How can a small protein cover an exposed hydrophobic patch while also accommodating the charges around it? That is the problem posed by this site on a DUF4844 domain-containing protein from Duganella, where a mostly helical surface sets isoleucine, leucine, methionine and valine beside lysines and acidic side chains.

The target sequence is: MNYDPLVEVIDAPIEIDESTVTKLHILKMVEKFGSLPGENTAEEKQRLSTVLNDLLGRLIDGVQANPSKLWVLAEFQRSLCLVENEDTEGREHFGAELESIMDVLRIESSDGLLAAYLGGI

The starting design, a 68-residue minibinder, is: NSSAPDFSIEELRAIALELMEELGEEYGVDTDILEEMYRKLTTPGELKRFIYMLFQIKRIMRRLRRRQ

Computed backbone of the complex, before any changes:
């Protein structure tokens, strides 16, 4: 078993209200990854959207019962494992969407989790 | 709670106003320009895309703060 960056996360409670879940739904509904550069971007857009929307679905379904930074970042990690081998632009755009989710959930830092999988954030 | 939630225009407008206020108060973004854009929006689709744009602006502002 390789090193698990999740062990460095310092857990904290998060405050969840009705607008929080609505904002997660909006992030799930909008078209994402439309500005990826390069060739074959439609396939990459679909892959990244599928992974991100699955994550958003899991957060929507579970965050009210699990209002915890560690729980959220554990769900992030499941998705990060699926995109860590995408090209640099794909990883950077995926990380930007994760930062928006962190902002919705009022999580200030991933405690190194995003950097461990995506590099240079 | 429904599998395909329909958010009312009023709900979407409230979220947009909240985000614009936060951008102005916390990040110093020029809210006059954002409000001008906001006043032209009339559909739920336009409001969702506007809200997404506000999230992107906030991410950029957070990154700029981190690099300072």
């Amino acid at each position: 078993m390789n090193y698990d960056p999740l062990v460095e996360v310092i857990d904290a409670p998060i405050e969840i209200d009705e607008s929080t879940v609505t904002k997660l739904h909006i992030l799930k509904m909008v078209e994402k990854f439309g500005s990826l550069p390069g060739e074959n971007t439609a396939e990459e857009k679909q892959r990244l959207s599928t992974v991100l929307n699955d994550l958003l679905g899991r957060l929507i379904d579970g965050v009210q019962a699990n209002p915890s930074k560690l729980w959220v970042l554990a769900e992030f990690q499941r998705s990060l494992c699926l995109v860590e081998n995408e090209d640099t632009e794909g990883r950077e755009h995926f990380g930007a969407e994760l930062e928006s989710i962190m902002d919705v959930l009022r999580i200030e830092s991933s405690d190194g989790l995003l950097a461990a999988y995506l590099g240079g954030i | 709670n429904s599998s395909a939630p329909d958010f009312s225009i009023e709900e979407l407008r409230a979220i947009a106003l909240e985000l614009m206020e936060e951008l102005g108060e916390e990040y110093g973004v020029d809210t006059d320009i954002l409000e001008e854009m906001y006043r032209k929006l009339t559909t739920p689709g336009e409001l969702k895309r506007f809200i997404y744009m506000l999230f992107q602006i906030k991410r950029i502002m957070r990154r700029l703060r981190r690099r300072q």

All structures and outcomes here come from computed predictions, and no affinity has been measured.

## Mutant 1

What does T31V do to the starting design?

It is predicted to be neutral. Neither threonine nor valine at this helix 2 position keeps contact with the target, which probably explains why the hydroxyl is dispensable. The mutation is not kept.

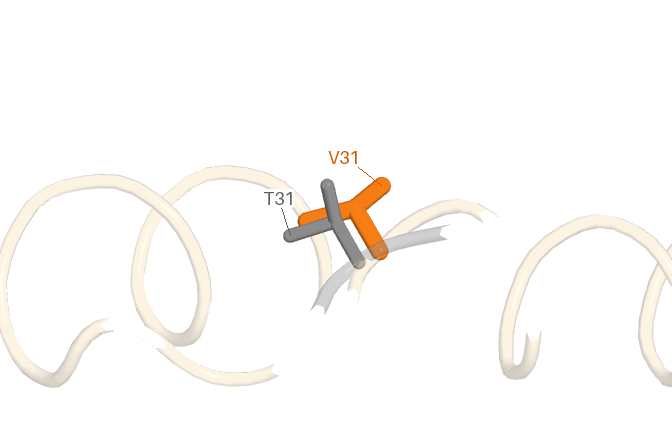
T31V has no target residue near enough to draw; close-ups show old side chains in gray, new ones in orange and target residues in blue. Here and below, any dashes link polar atoms that lie close in one sampled model; the text follows the consensus of the predictions, so the two can differ.

## Mutant 2

How does Y52F+R62T, in helix 3, fare?

Computed binding goes down sharply. Binder Tyr52 originally lies against target Leu27, Val30, Lys32 and Glu97, hydrogen-bonding to the last, while binder Arg62 bonds to the backbone of target Glu99. The mutant cannot be placed reliably, so losing these bonds is only a possible cause.

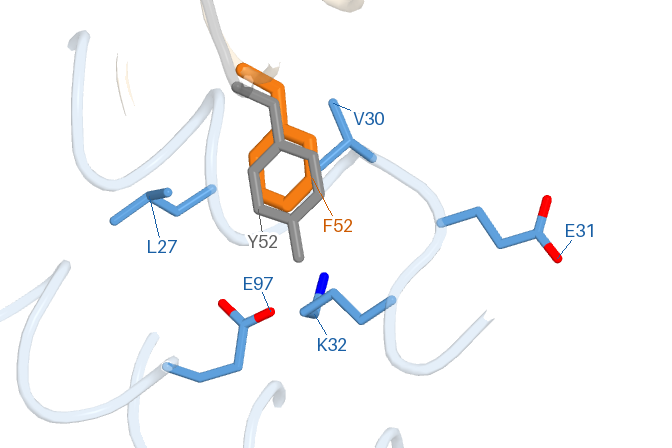
Y52F is shown with target Leu27, Val30, Lys32 and Glu97.

## Mutant 3

What follows from F55W+R62L?

This is a far poorer predicted binder. In helix 3, Trp55 keeps phenylalanine's contacts with target Lys23, Leu27 and Val104 and adds Ile26. Binder Leu62 loses the backbone bond to target Glu99, and binder Arg59 also leaves that residue. Either added bulk or lost polar contact could be responsible.

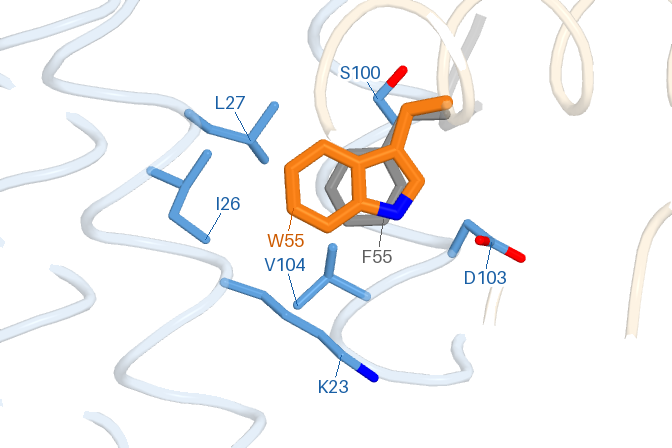
F55W is shown with target Lys23, Ile26, Leu27 and Val104.

## Mutant 4

What happens with two new tyrosines in helix 3, R59Y+R62Y?

The modelled interaction gets weaker. Tyr59 still rests on target Ala96 and Glu99, but Tyr62 only grazes Glu99 and Glu108, and binder Arg63 loses its salt bridge to Glu99. Removing positive charge beside this acidic surface may be the cost.

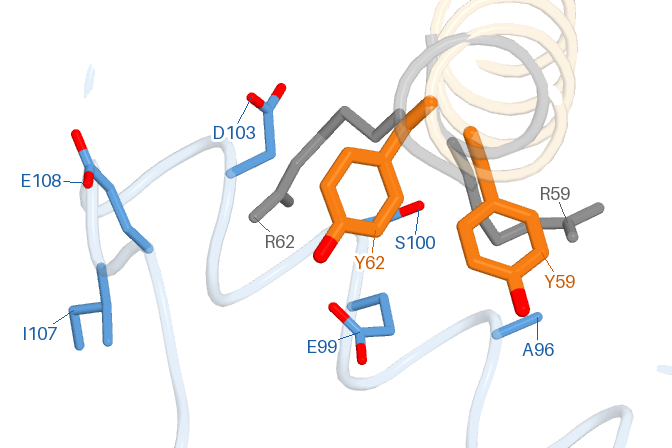
R59Y+R62Y is shown with target Ala96, Glu99 and Glu108.

## Mutant 5

Does shortening an acidic side chain in helix 1, E18D, matter?

Computed binding stays about level. The salt bridge from Glu18 to target Lys23 disappears, while binder Glu11 gains a hydrogen bond to target Thr22. The bridge may be worth little, or the new bond may compensate.

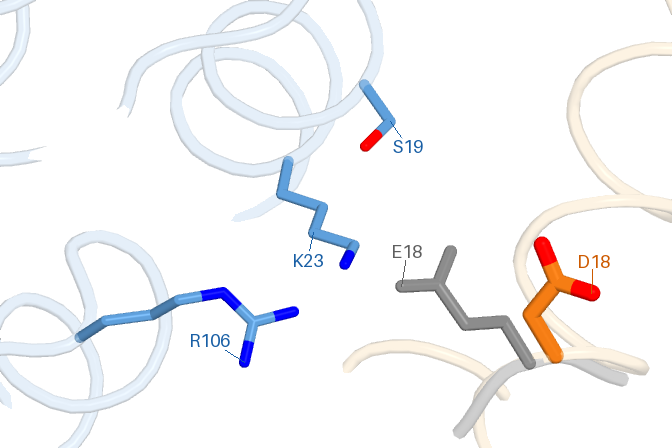
E18D is shown with target Ser19, Lys23 and Arg106.

## Mutant 6

What does R62F do alone?

It is predicted to be deleterious. Phe62 cannot make arginine's bond to the backbone of target Glu99 and merely brushes Glu108. A new hydrogen bond from binder Gln56 to target Ser100 does not offset the change, suggesting that position 62 suits a positive hydrogen-bond donor.

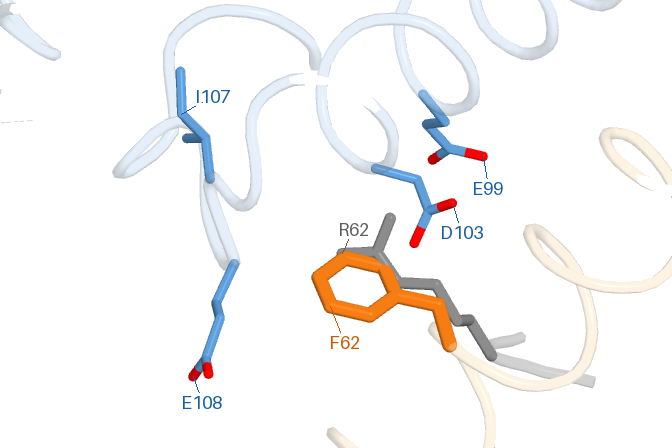
R62F is shown with target Glu99, Asp103, Ile107 and Glu108.

## Mutant 7

How does the end of helix 3 respond to R63N+R66F?

The pair is predicted to be harmless. Both arginines give up salt bridges to target Glu99; Asn63 hydrogen-bonds to it instead, and Phe66 makes no lasting contact. Binder Arg62 gains contact with target Glu108. These outer bridges appear replaceable.

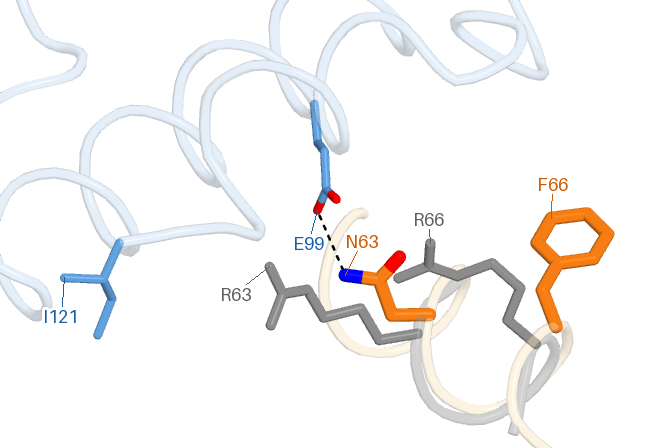
R63N+R66F is shown with target Glu99 and Ile121.

## Mutant 8

What is the effect of I51Q, in helix 3?

The modelled interaction gets much weaker. Gln51 touches target Ile26 as isoleucine does, and binder Ile15 gains contact with target Ser19, so lost contacts do not explain it. A polar amide probably pays to shed water against a hydrocarbon that offers no hydrogen bond in return.

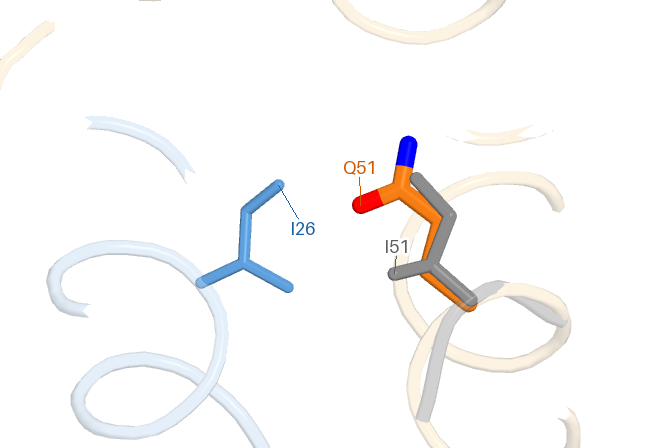
I51Q is shown with target Ile26.

## Mutant 9

Where does I51L+K58Y take computed binding?

It goes down. Leu51 stays against target Ile26, which binder Phe55 now also touches. Further along helix 3, Tyr58 hardly reaches target Asp103, with which lysine forms a salt bridge. The lost charge pair is a plausible cause, although leucine's different shape may contribute.

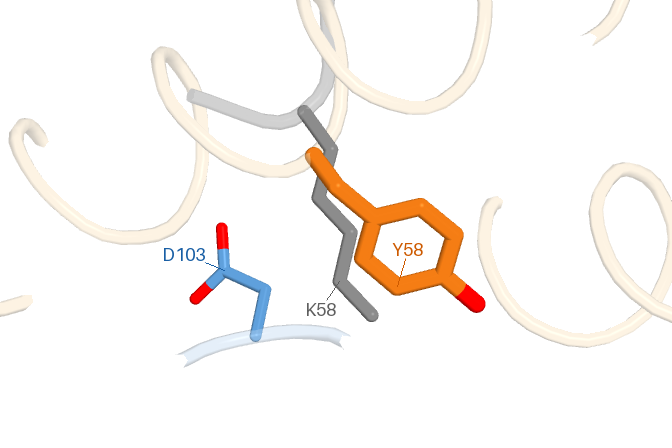
K58Y is shown with target Asp103.

## Mutant 10

How does R59V compare with the starting design, still the best design so far?

It is a far better predicted binder and is carried forward. Arg59 lies against target Ala96 and Glu99 without forming a salt bridge, whereas Val59 sits against Glu99 and Ser100. A compact side chain may fit more snugly here, with less flexibility to lose on binding.

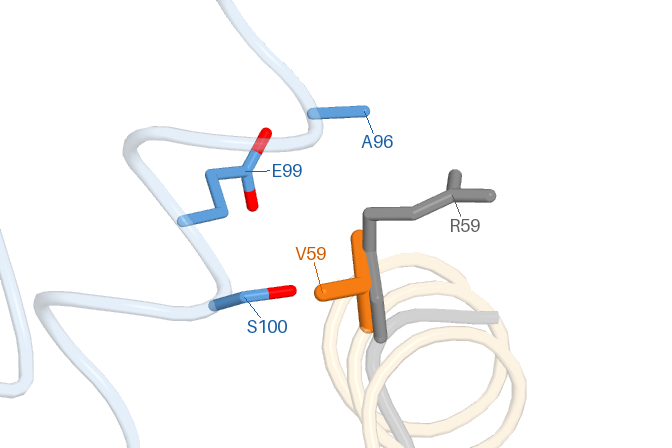
R59V is shown with target Ala96, Glu99 and Ser100.

## Mutant 11

With Val59 in place, what does P5F+I51R do?

It is predicted to be very harmful. Beforehand, Pro5 in the binder's opening loop rests on target His25 and Met29, and Ile51 on target Ile26; afterward, no dependable binding arrangement emerges. A charge facing Ile26 would be unfavorable, consistent with I51Q, but the mutations' effects cannot be separated.

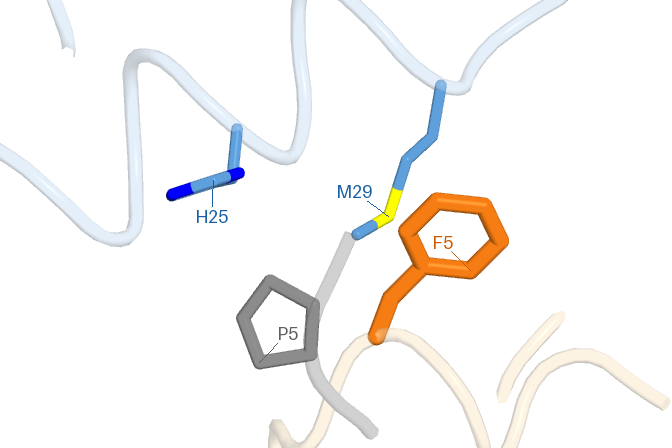
P5F, laid onto the earlier design's pose, is shown with target His25 and Met29.

## Mutant 12

What comes of removing a charge from helix 2 with D32S?

The modelled interaction is essentially unchanged. Neither Asp32 nor Ser32 steadily engages the target, so this charge seems to lie outside the interface.

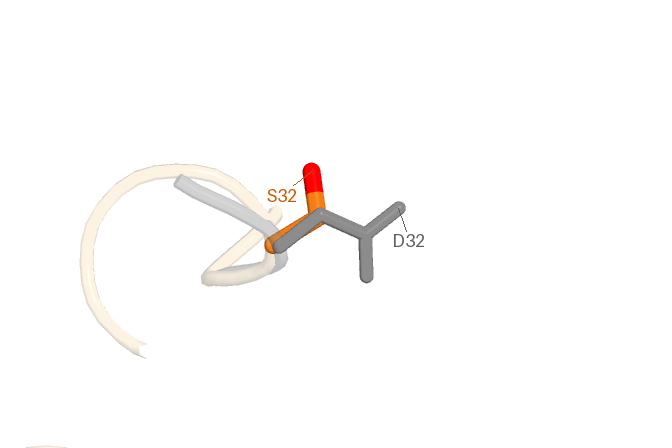
D32S is shown, with no target residue close enough to draw.

## Mutant 13

Does S3L, in the opening loop, make a difference?

It is predicted to be neutral. Neither side chain settles on the target. Binder Arg62 loses its hydrogen bond to the backbone of target Glu99, which suggests that this particular bond is not essential here.

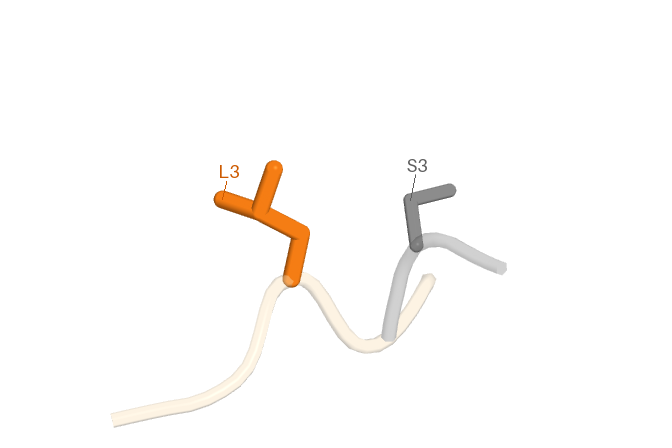
S3L is shown, with no target residue within drawing range.

## Mutant 14

What is the result of F55I+R62K?

Computed binding goes up, making this the best design so far. Ile55 touches target Ser100 in place of Lys23, Leu27 and Val104. In the Val59 design, Arg62 forms a salt bridge with target Glu99, bonds to the backbones of Glu99, Ile107 and Glu108, and touches Met102; Lys62 trades all this for a salt bridge to Asp103.

Elsewhere, binder Glu11 gains a hydrogen bond to target Thr22, and binder Glu18 loses its bridge to target Lys23. A smaller residue at 55 with a positive charge retained at 62 may seat the helix better, but neither mutation can be credited alone.

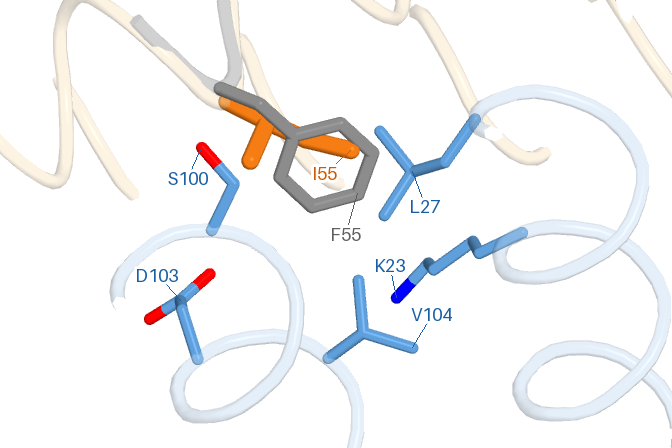
F55I is shown with target Lys23, Leu27, Ser100 and Val104.

## Mutant 15

How does this new design take a charge reversal in helix 3, K48E?

Computed binding holds roughly steady, and Lys48 stays. Both side chains lie against target Ile26 and Met29, so the contact probably depends on their hydrocarbon stems more than their charged tips.

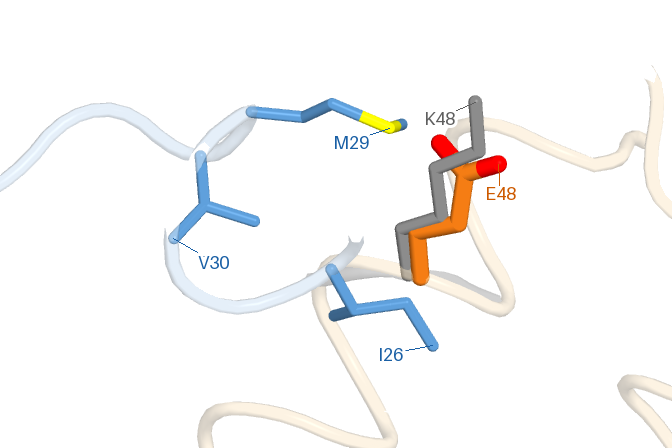
K48E is shown with target Ile26, Met29 and Val30.

## Mutant 16

What about R49H+Y52W, both in helix 3?

The mutant is a poorer predicted binder. His49 makes fuller contact with target Val30 than arginine does, and binder Gln56 gains a hydrogen bond to target Ser100. Trp52, however, keeps only Val30, losing target Leu27 and the hydrogen bond to Glu97. Tyrosine's loss is the likelier cause, though it is not isolated.

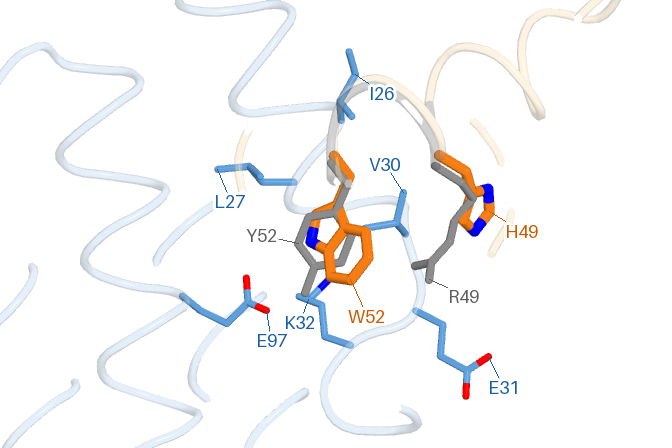
R49H+Y52W is shown with target Leu27, Val30 and Glu97.

## Mutant 17

What does S2P do in the opening loop?

It is predicted to be harmless but is not kept. Proline restricts the backbone, yet neither it nor serine has a persistent target contact here.

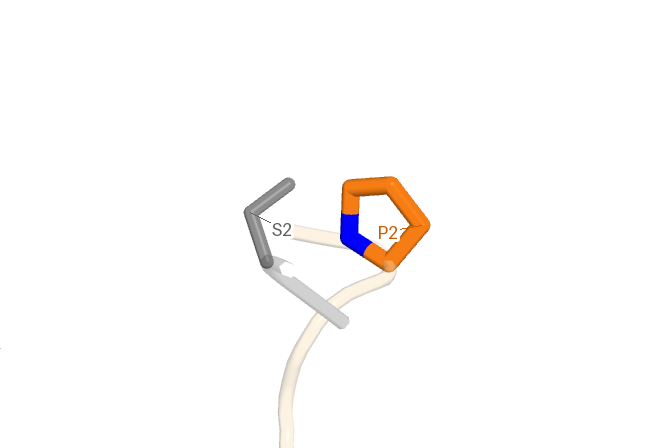
S2P is shown with the old binder laid onto the new pose and no target residue near enough to draw.

## Mutant 18

How does A4D+A14G affect the modelled interaction?

It stays about the same. Unlike alanine, Asp4 in the loop reaches target Met29, though a carboxylate probably gains little from methionine. Position 14, in helix 1, has no stable target contact before or after. Neither mutation is kept.

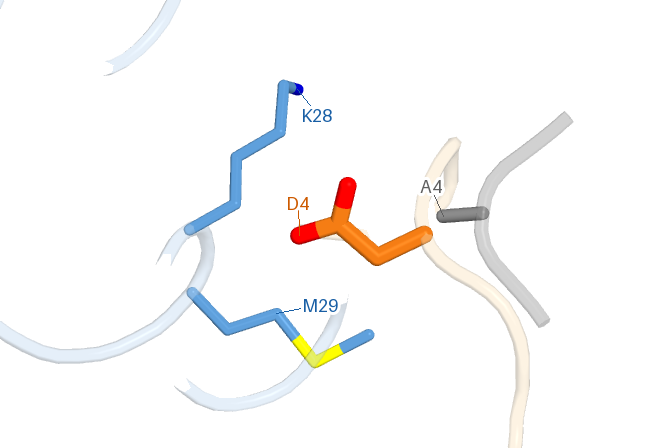
A4D is shown with target Lys28 and Met29.

## What the predictions favor

The best design overall carries F55I+R59V+R62K and is a far better predicted binder than the start, with a confidently modelled interface.

Its sequence is: NSSAPDFSIEELRAIALELMEELGEEYGVDTDILEEMYRKLTTPGELKRFIYMLIQIKVIMKRLRRRQ

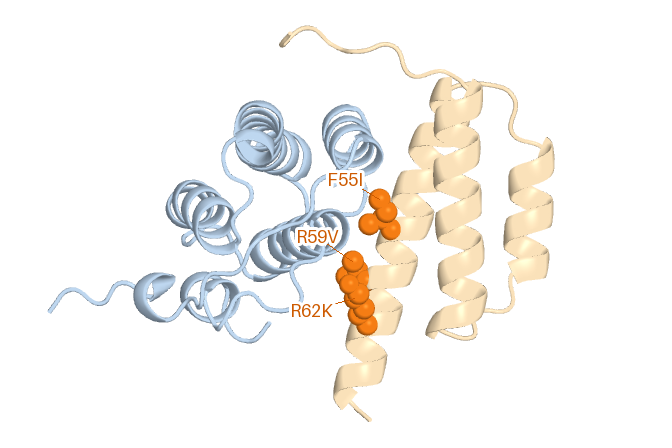
The whole final complex is shown with the target in pale blue, the binder in pale orange and side chains that differ from the start as orange spheres.

Helix 3 carries most of the interface, while binder Pro5, Phe7, Leu12 and Ile15 cover the target helix from Thr22 to Met29. The predictions favor hydrophobic isoleucine at binder position 51, against target Ile26, and tyrosine at 52, which both covers target Leu27 and Val30 and hydrogen-bonds to Glu97. They also favor compact aliphatic residues at 55 and 59, beside target Ser100, and positive side chains at 58 and 62, near target Asp103. The preferences at 52, 55 and 58 rest on paired mutations and are less certain.

The changes to avoid, by these predictions, are polar or charged residues at 51 and uncharged ones at 62, and probably also tryptophan at 55 or replacement of Tyr52 or Lys58. The mutations tried at the binder's N-terminal tip, in helix 2 and at positions 14, 18, 48, 63 and 66 leave computed binding about where it is.